The target is an NADPH-dependent FMN reductase-like domain-containing protein.

Target sequence: MNVLLFNGCSDTRPETTGRKLSAYLYQQLTDKGYTVTQVNVSDAHIPFFELRQPNPPAEVEAMVDAFMRSDLQIWLTPLYHGGMTGAMKNCLDWLELTARNEKPYLTDKVVGLVCWADGGQAMQGINAMDAVAKALRAWVIPYTVPLVKGQLYTDAHRRELSVEHTRKLDRLIALLGNARQSFALIS

Starting minibinder: GKQASSPSSREFFARLLDFTNQAAERGNLERYERLLQFFQELLEMVDNEEAQRQYAEQRERFAALRR

Here is the predicted structure of the unmutated complex.
Amino acid sequence: MNVLLFNGCSDTRPETTGRKLSAYLYQQLTDKGYTVTQVNVSDAHIPFFELRQPNPPAEVEAMVDAFMRSDLQIWLTPLYHGGMTGAMKNCLDWLELTARNEKPYLTDKVVGLVCWADGGQAMQGINAMDAVAKALRAWVIPYTVPLVKGQLYTDAHRRELSVEHTRKLDRLIALLGNARQSFALIS
Amino acid sequence: GKQASSPSSREFFARLLDFTNQAAERGNLERYERLLQFFQELLEMVDNEEAQRQYAEQRERFAALRR
């Protein structure tokens, strides 16, 4: 079973919250026997979306293929101005290339949503991602993971995620697996 | 505490309900039970009164079919 980790954090620094959350999820998913693909918008080199692009760059084709091969997806974003990062939305716009596929966009994909914010408003990013995922025909798991960035770590050095937050991520993984099993007769 | 449901949770629960109805109509009790277990797991984590009522109705239907 294939899981895509789609990290929408556009910060290019190596020790970002998005990469730490992705690393935790990657480890937990691989431990459960999933095949995991990681896409980080910060280093995927995806150009601005062009509607009529007959020869999309190889980076775009690889990213779109990763979306199409997945059975499950987890989307991660910091809260930027009420929503996901602009780079993340730009990547998602390229899924238009699949409009004429037998299963276009994210049809029959199950998506889990993770967003963090400095304050208590990460649900704004969850709601914005939910609207886009729905428009792309995905099924969004009802359990979502809004997080407060300052509460993610056990100490100020940001070395380890707190147990409270790893429990939420573990619940998301378990529910995504059960959703895929329950929906197994979709195709 | 339970999480408040997202804006699209109604659609997800509606899809799940459709699958439970199909399993019941086809007499696939093994699939019906798996779907209800997943339905219950979601409701343990997410607060949704409409989905809770639908789940309760499906549990009664499952019990009747199992007899």

All structures and binding outcomes here come from prediction, and nothing was measured.

The first design made two mutations in the binder's second helix, L42→F and M45→R. L42 had rested against the target's I141, P142 and L175, and M45 against Y143 and R171. (Throughout, residues numbered above 100 are the target's and the rest are the binder's.) Predicted affinity decreased sharply. F42 kept the same neighbors, but R45 put a positive charge near R171. Repulsion, crowding by the ring, or both may have been responsible.

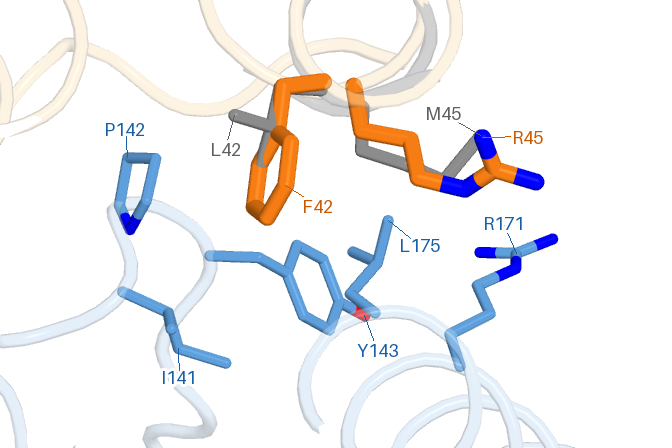
L42→F and M45→R near I141, P142, Y143, R171 and L175, with old side chains gray, new ones orange and target residues blue. Dashes in these pictures mark polar contacts in a single prediction; some don't hold up in repeat predictions, and the text doesn't count them.

Next came S8→Y and F38→V. In the first helix, S8 had hydrogen bonded to D130, while in the second, F38 had covered L175, N178 and A179. The design ranked far lower and could not be placed reliably on the target. Replacing a compact hydrogen bonder or shrinking a broad hydrophobic contact could each explain that.

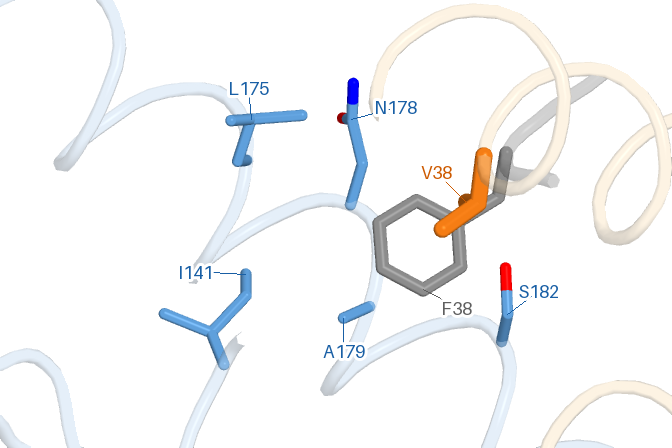
F38→V beside the target's L175, N178 and A179.

R15→I changed a first-helix residue lying against W139 and F183, and R34→Q changed a second-helix residue with no consistent partner. The result was expected to be a weaker binder. I15 still met both aromatic rings and Q34 grazed L185, so the contacts offered no clear explanation.

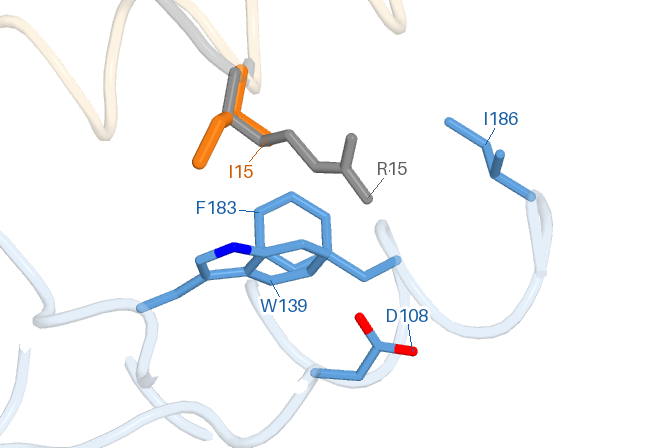
R15→I near the target's W139 and F183.

R31→N and M45→L both fell in the second helix. R31 had touched L185 and hydrogen bonded to the S182 backbone, and M45 had met Y143 and R171. Predicted affinity increased, making this the new baseline. N31 bonded to the L185 backbone instead, L45 added L175, and Q22, R34 and L35 gained contacts around L185 and I186. The shorter asparagine may have let the helix settle closer, or leucine may have filled its hydrophobic site better.

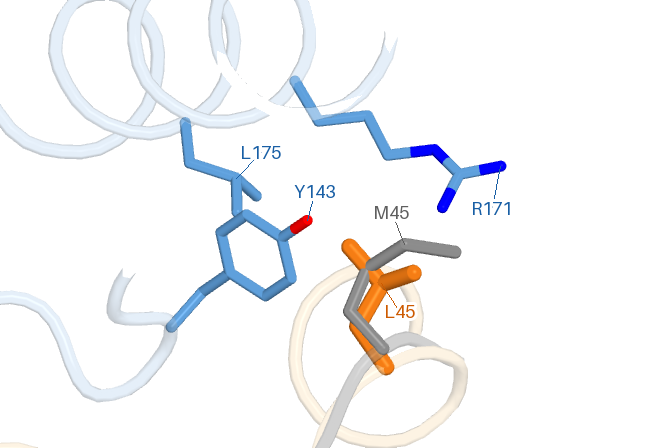
M45→L among the target's Y143, R171 and L175.

E11→A and F38→A removed a first-helix salt bridge to K134 and the ring covering L175, N178 and A179. This design ranked far below the baseline. The alanines only brushed W139 and S182, respectively, and E41 lost touch with L175. An unfilled space at 38 was a plausible cause, though the salt bridge had gone too.

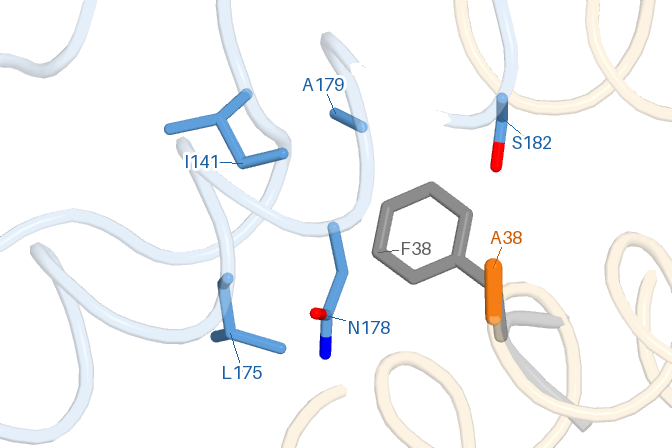
F38→A facing the target's L175, N178 and A179.

F38→I replaced the same ring, alongside V46→A, in a loop where valine had touched P142 and Y143. A much weaker binder was predicted. I38 met N178 and S182 but missed L175 and A179, while A46 only skimmed P142. Every replacement for F38 had accompanied a large drop, suggesting that its reach mattered, although none was tested alone.

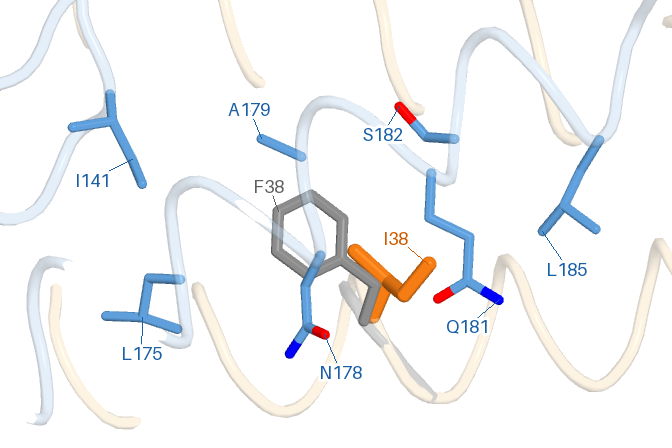
F38→I near the target's L175, N178, A179 and S182.

In the first helix, R15→H and F19→L altered residues that had leaned on W139 and on F183 and I186, respectively. The design ranked higher, and both mutations joined the baseline. H15 touched both W139 and F183, L19 kept the phenylalanine's partners, and P7 reached D130. A small, flat ring may have suited this aromatic patch, or the smaller leucine may have eased the fit.

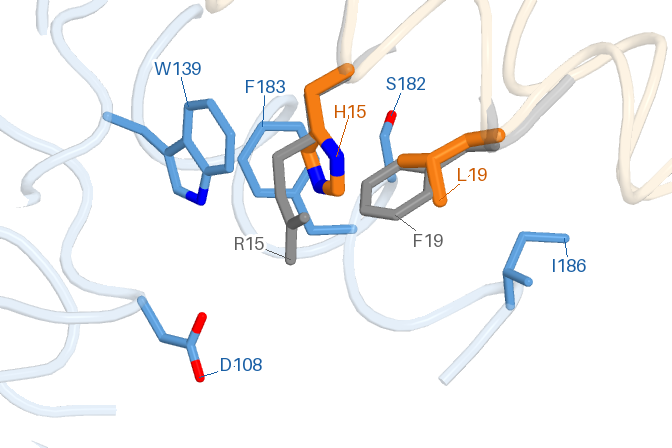
R15→H and F19→L against the target's W139, F183 and I186.

S6→T changed a loop residue that hydrogen bonded to D130, and L35→M changed a second-helix residue touching S182, L185 and I186. Predicted affinity was essentially unchanged, so the baseline stayed. Both replacements kept their partners, as might be expected of such similar side chains, though P7 lost N127 and D130, and F38 lost S182.

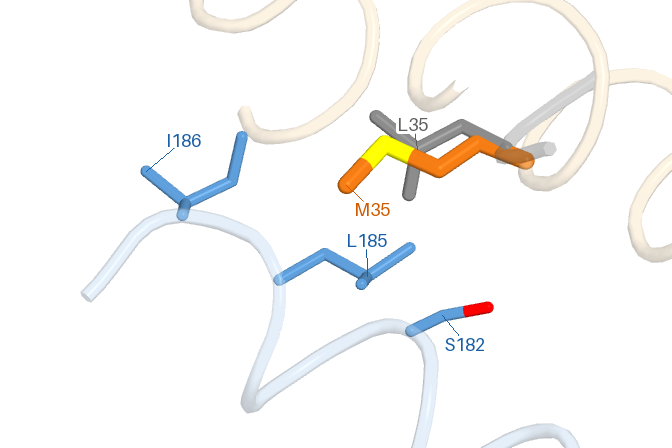
L35→M next to the target's S182, L185 and I186.

The following design paired S6→H, at the serine bonded to D130, with L42→R, at the leucine nestled against I141, P142 and L175. It ranked much lower, and no trustworthy binding arrangement emerged. Burying a charge among hydrophobic residues is usually costly, but histidine may also have disturbed the bond to D130.

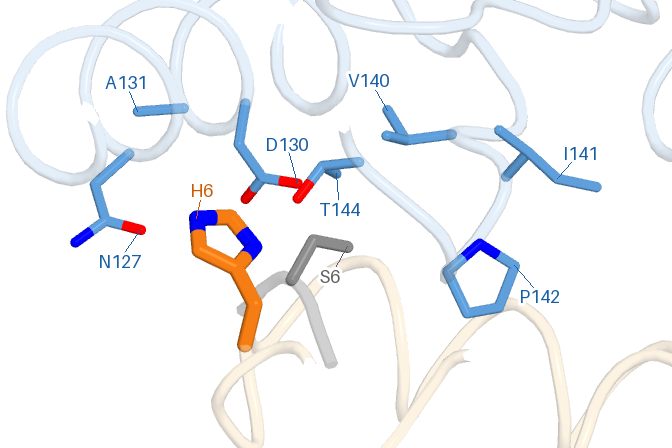
S6→H near the target's N127 and D130, overlaid on the earlier design's pose.

F12→K and R26→I both altered the first helix. F12 had sat against W139, V140, I141, P142 and F183, and R26 had hydrogen bonded to the I186 backbone. Predicted affinity fell steeply, and the binder's position became uncertain. Lysine probably suited the hydrophobic site poorly, and isoleucine's side chain could not have supplied the hydrogen bond.

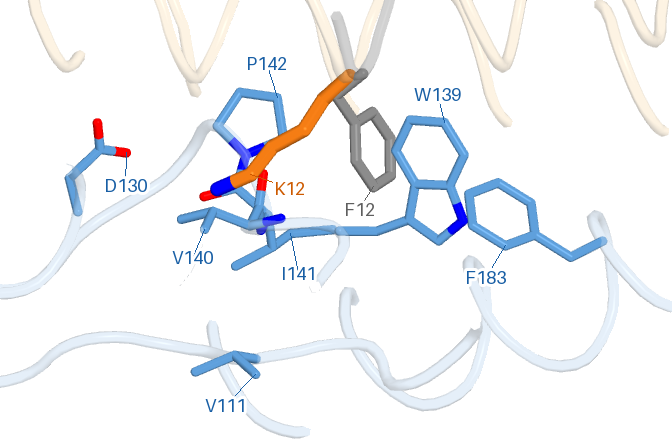
F12→K near the target's W139, I141, P142 and F183, overlaid on the earlier design's pose.

H15→W and L19→I revisited the histidine touching W139 and F183 and the leucine touching F183 and I186. This was expected to be a far weaker binder. W15 added S182, I19 traded F183 for S182, and F12 lost V140 and F183. The bulky tryptophan or the differently branched isoleucine may have pushed F12 out of place.

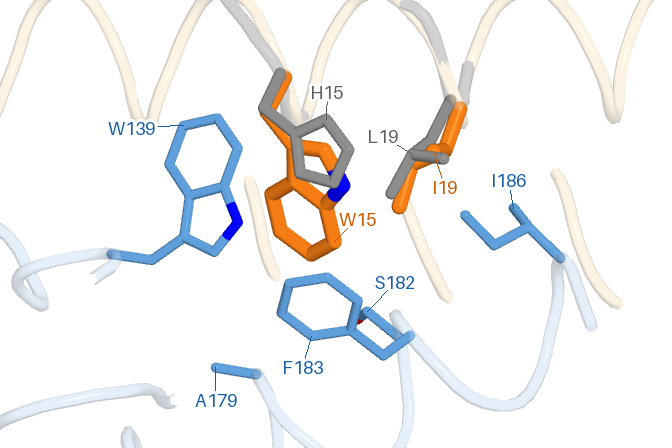
H15→W and L19→I by the target's W139, S182, F183 and I186.

Q3→Y was combined with N31→Q. From the opening loop, Q3 had touched Y143 and hydrogen bonded to T144, including its backbone, while N31 had bonded to the L185 backbone. The ranking dropped a long way. Y3 kept Y143 but no longer bonded to T144, a likely cost. Q31 preserved its bond and added I186, although L35 lost L185.

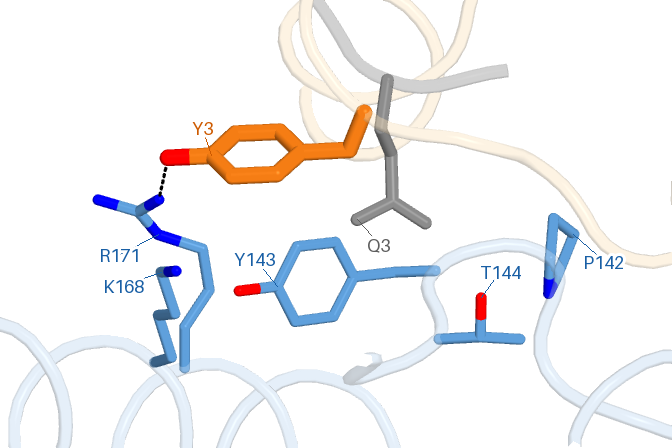
Q3→Y beside the target's Y143 and T144.

S6→T and E11→A each returned, now together, changing the serine bonded to D130 and the glutamate paired with K134. Predicted affinity rose, and this became the baseline. T6 kept the hydrogen bond and also nestled against D130, while S8 gained a bond to that residue's backbone. A11 only grazed W139. Threonine may have tightened the grip on D130, or helix-friendly alanine may have helped. The salt bridge appeared dispensable, which pointed to F38→A as the earlier problem.

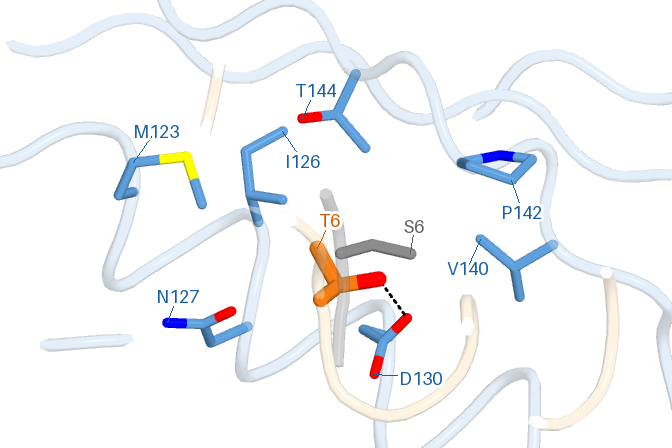
S6→T near the target's N127 and D130.

S9→L enlarged a first-helix residue touching P142, and E41→H replaced a second-helix residue hydrogen bonded to N178. The design ranked well below the baseline, a large drop. L9 still met P142, but H41 exchanged its bond for contact with L175. T6 also lost D130, and Q3 lost the T144 backbone, so leucine may have pried the opening loop away.

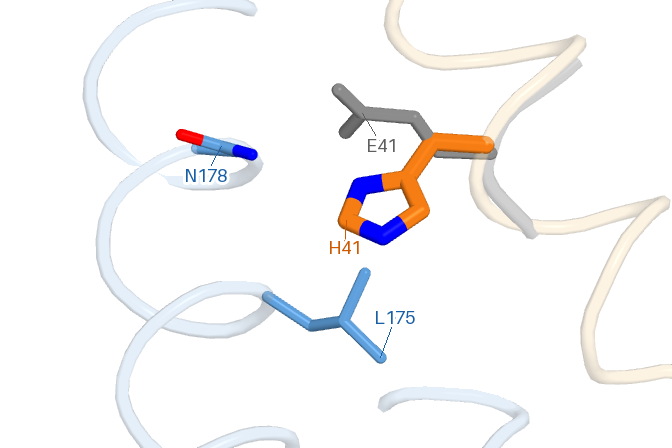
E41→H beside the target's L175 and N178.

F12→M and L45→F swapped out the ring facing W139 through P142 and F183, and the leucine meeting Y143, R171 and L175. Predicted affinity decreased greatly. M12 lost V140 and F45 lost L175. Both replacements were hydrophobic, which suggested that shape mattered at one or both sites.

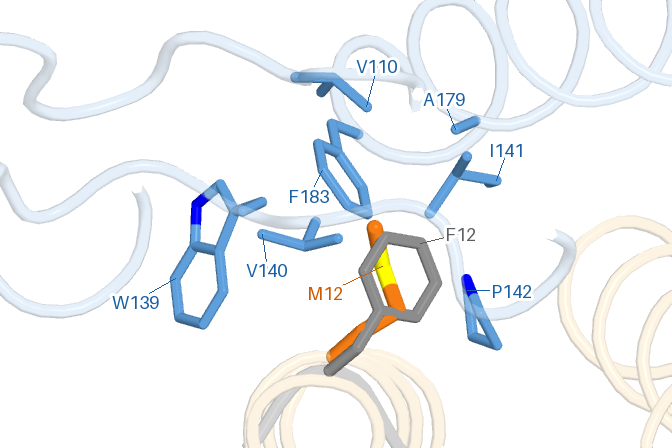
F12→M among the target's W139, V140, I141, P142 and F183.

L19→F restored the original residue where leucine had touched F183 and I186, and R34→M replaced an arginine resting on L185. The design ranked about level with the baseline and was not kept. F19 held the same partners, M34 shifted to Q181, and N31 lost its backbone bond. Position 19 seemed to accept either residue, hinting that H15 had mattered more in their shared gain.

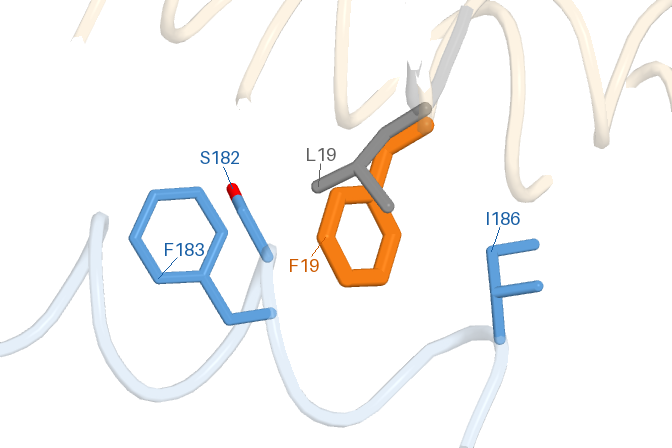
L19→F against the target's F183 and I186.

S8→Y was tried with R34→V. S8 had touched V140 and hydrogen bonded to D130 through both side chain and backbone, and R34 had rested on L185. The expected result was a much weaker binder. V34 kept L185. Y8 spread over D130, A131 and K134, but only its backbone still bonded to D130. Both designs with this tyrosine had fared poorly, suggesting that extra surface could not replace serine's hydrogen bonds.

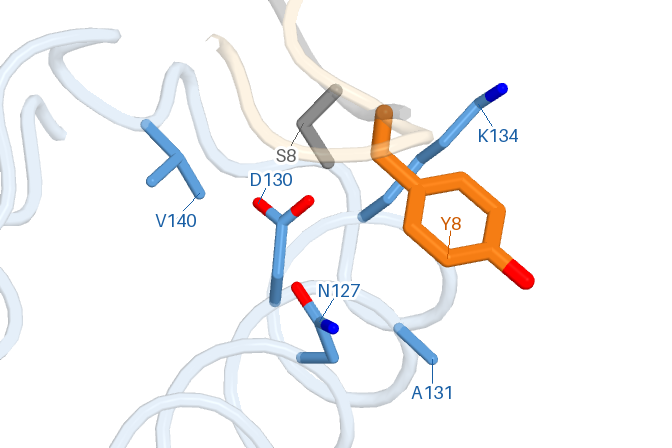
S8→Y near the target's D130, A131, K134 and V140.

The best design was therefore the one that combined S6→T, E11→A, R15→H, F19→L, R31→N and M45→L. It ranked far higher than the start, with a confidently predicted interface.

Final sequence: GKQASTPSSRAFFAHLLDLTNQAAERGNLENYERLLQFFQELLELVDNEEAQRQYAEQRERFAALRR

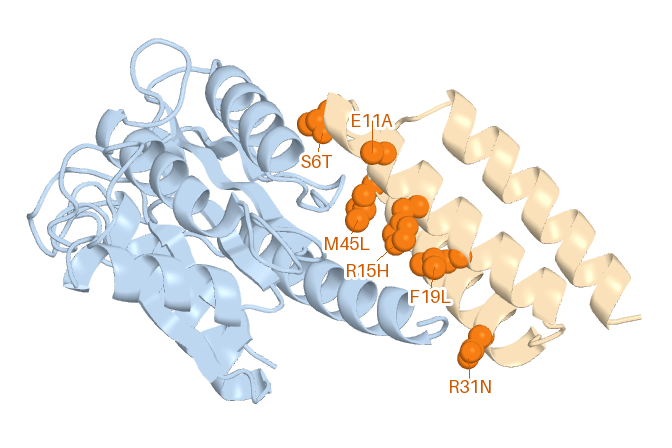
The final complex, with the target pale blue, the binder pale orange and side chains that differ from the start as orange spheres.

Because mutations came in pairs, the lessons for single positions remained inferences. The predictions favored a hydrophobic center, with binder F12 against the target's W139 through P142 and F183, and F38 across L175, N178 and A179. Leucines at 42 and 45 suited the surface around I141, Y143 and L175, with V46 beside them. Histidine at 15 and leucine or phenylalanine at 19 suited the patch formed by W139, F183 and I186.

Around that center, the predictions favored well-placed hydrogen bonds: Q3 to T144, small hydroxyl side chains at 6 and 8 to D130, E41 to N178, and R26 and N31 to the backbone at I186 and L185. The salt bridge to K134 was unnecessary. They argued against positive charges at 12, 42 or 45, against shrinking F12 or F38, and against bulky side chains at 3, 6, 8 and 9 or tryptophan at 15.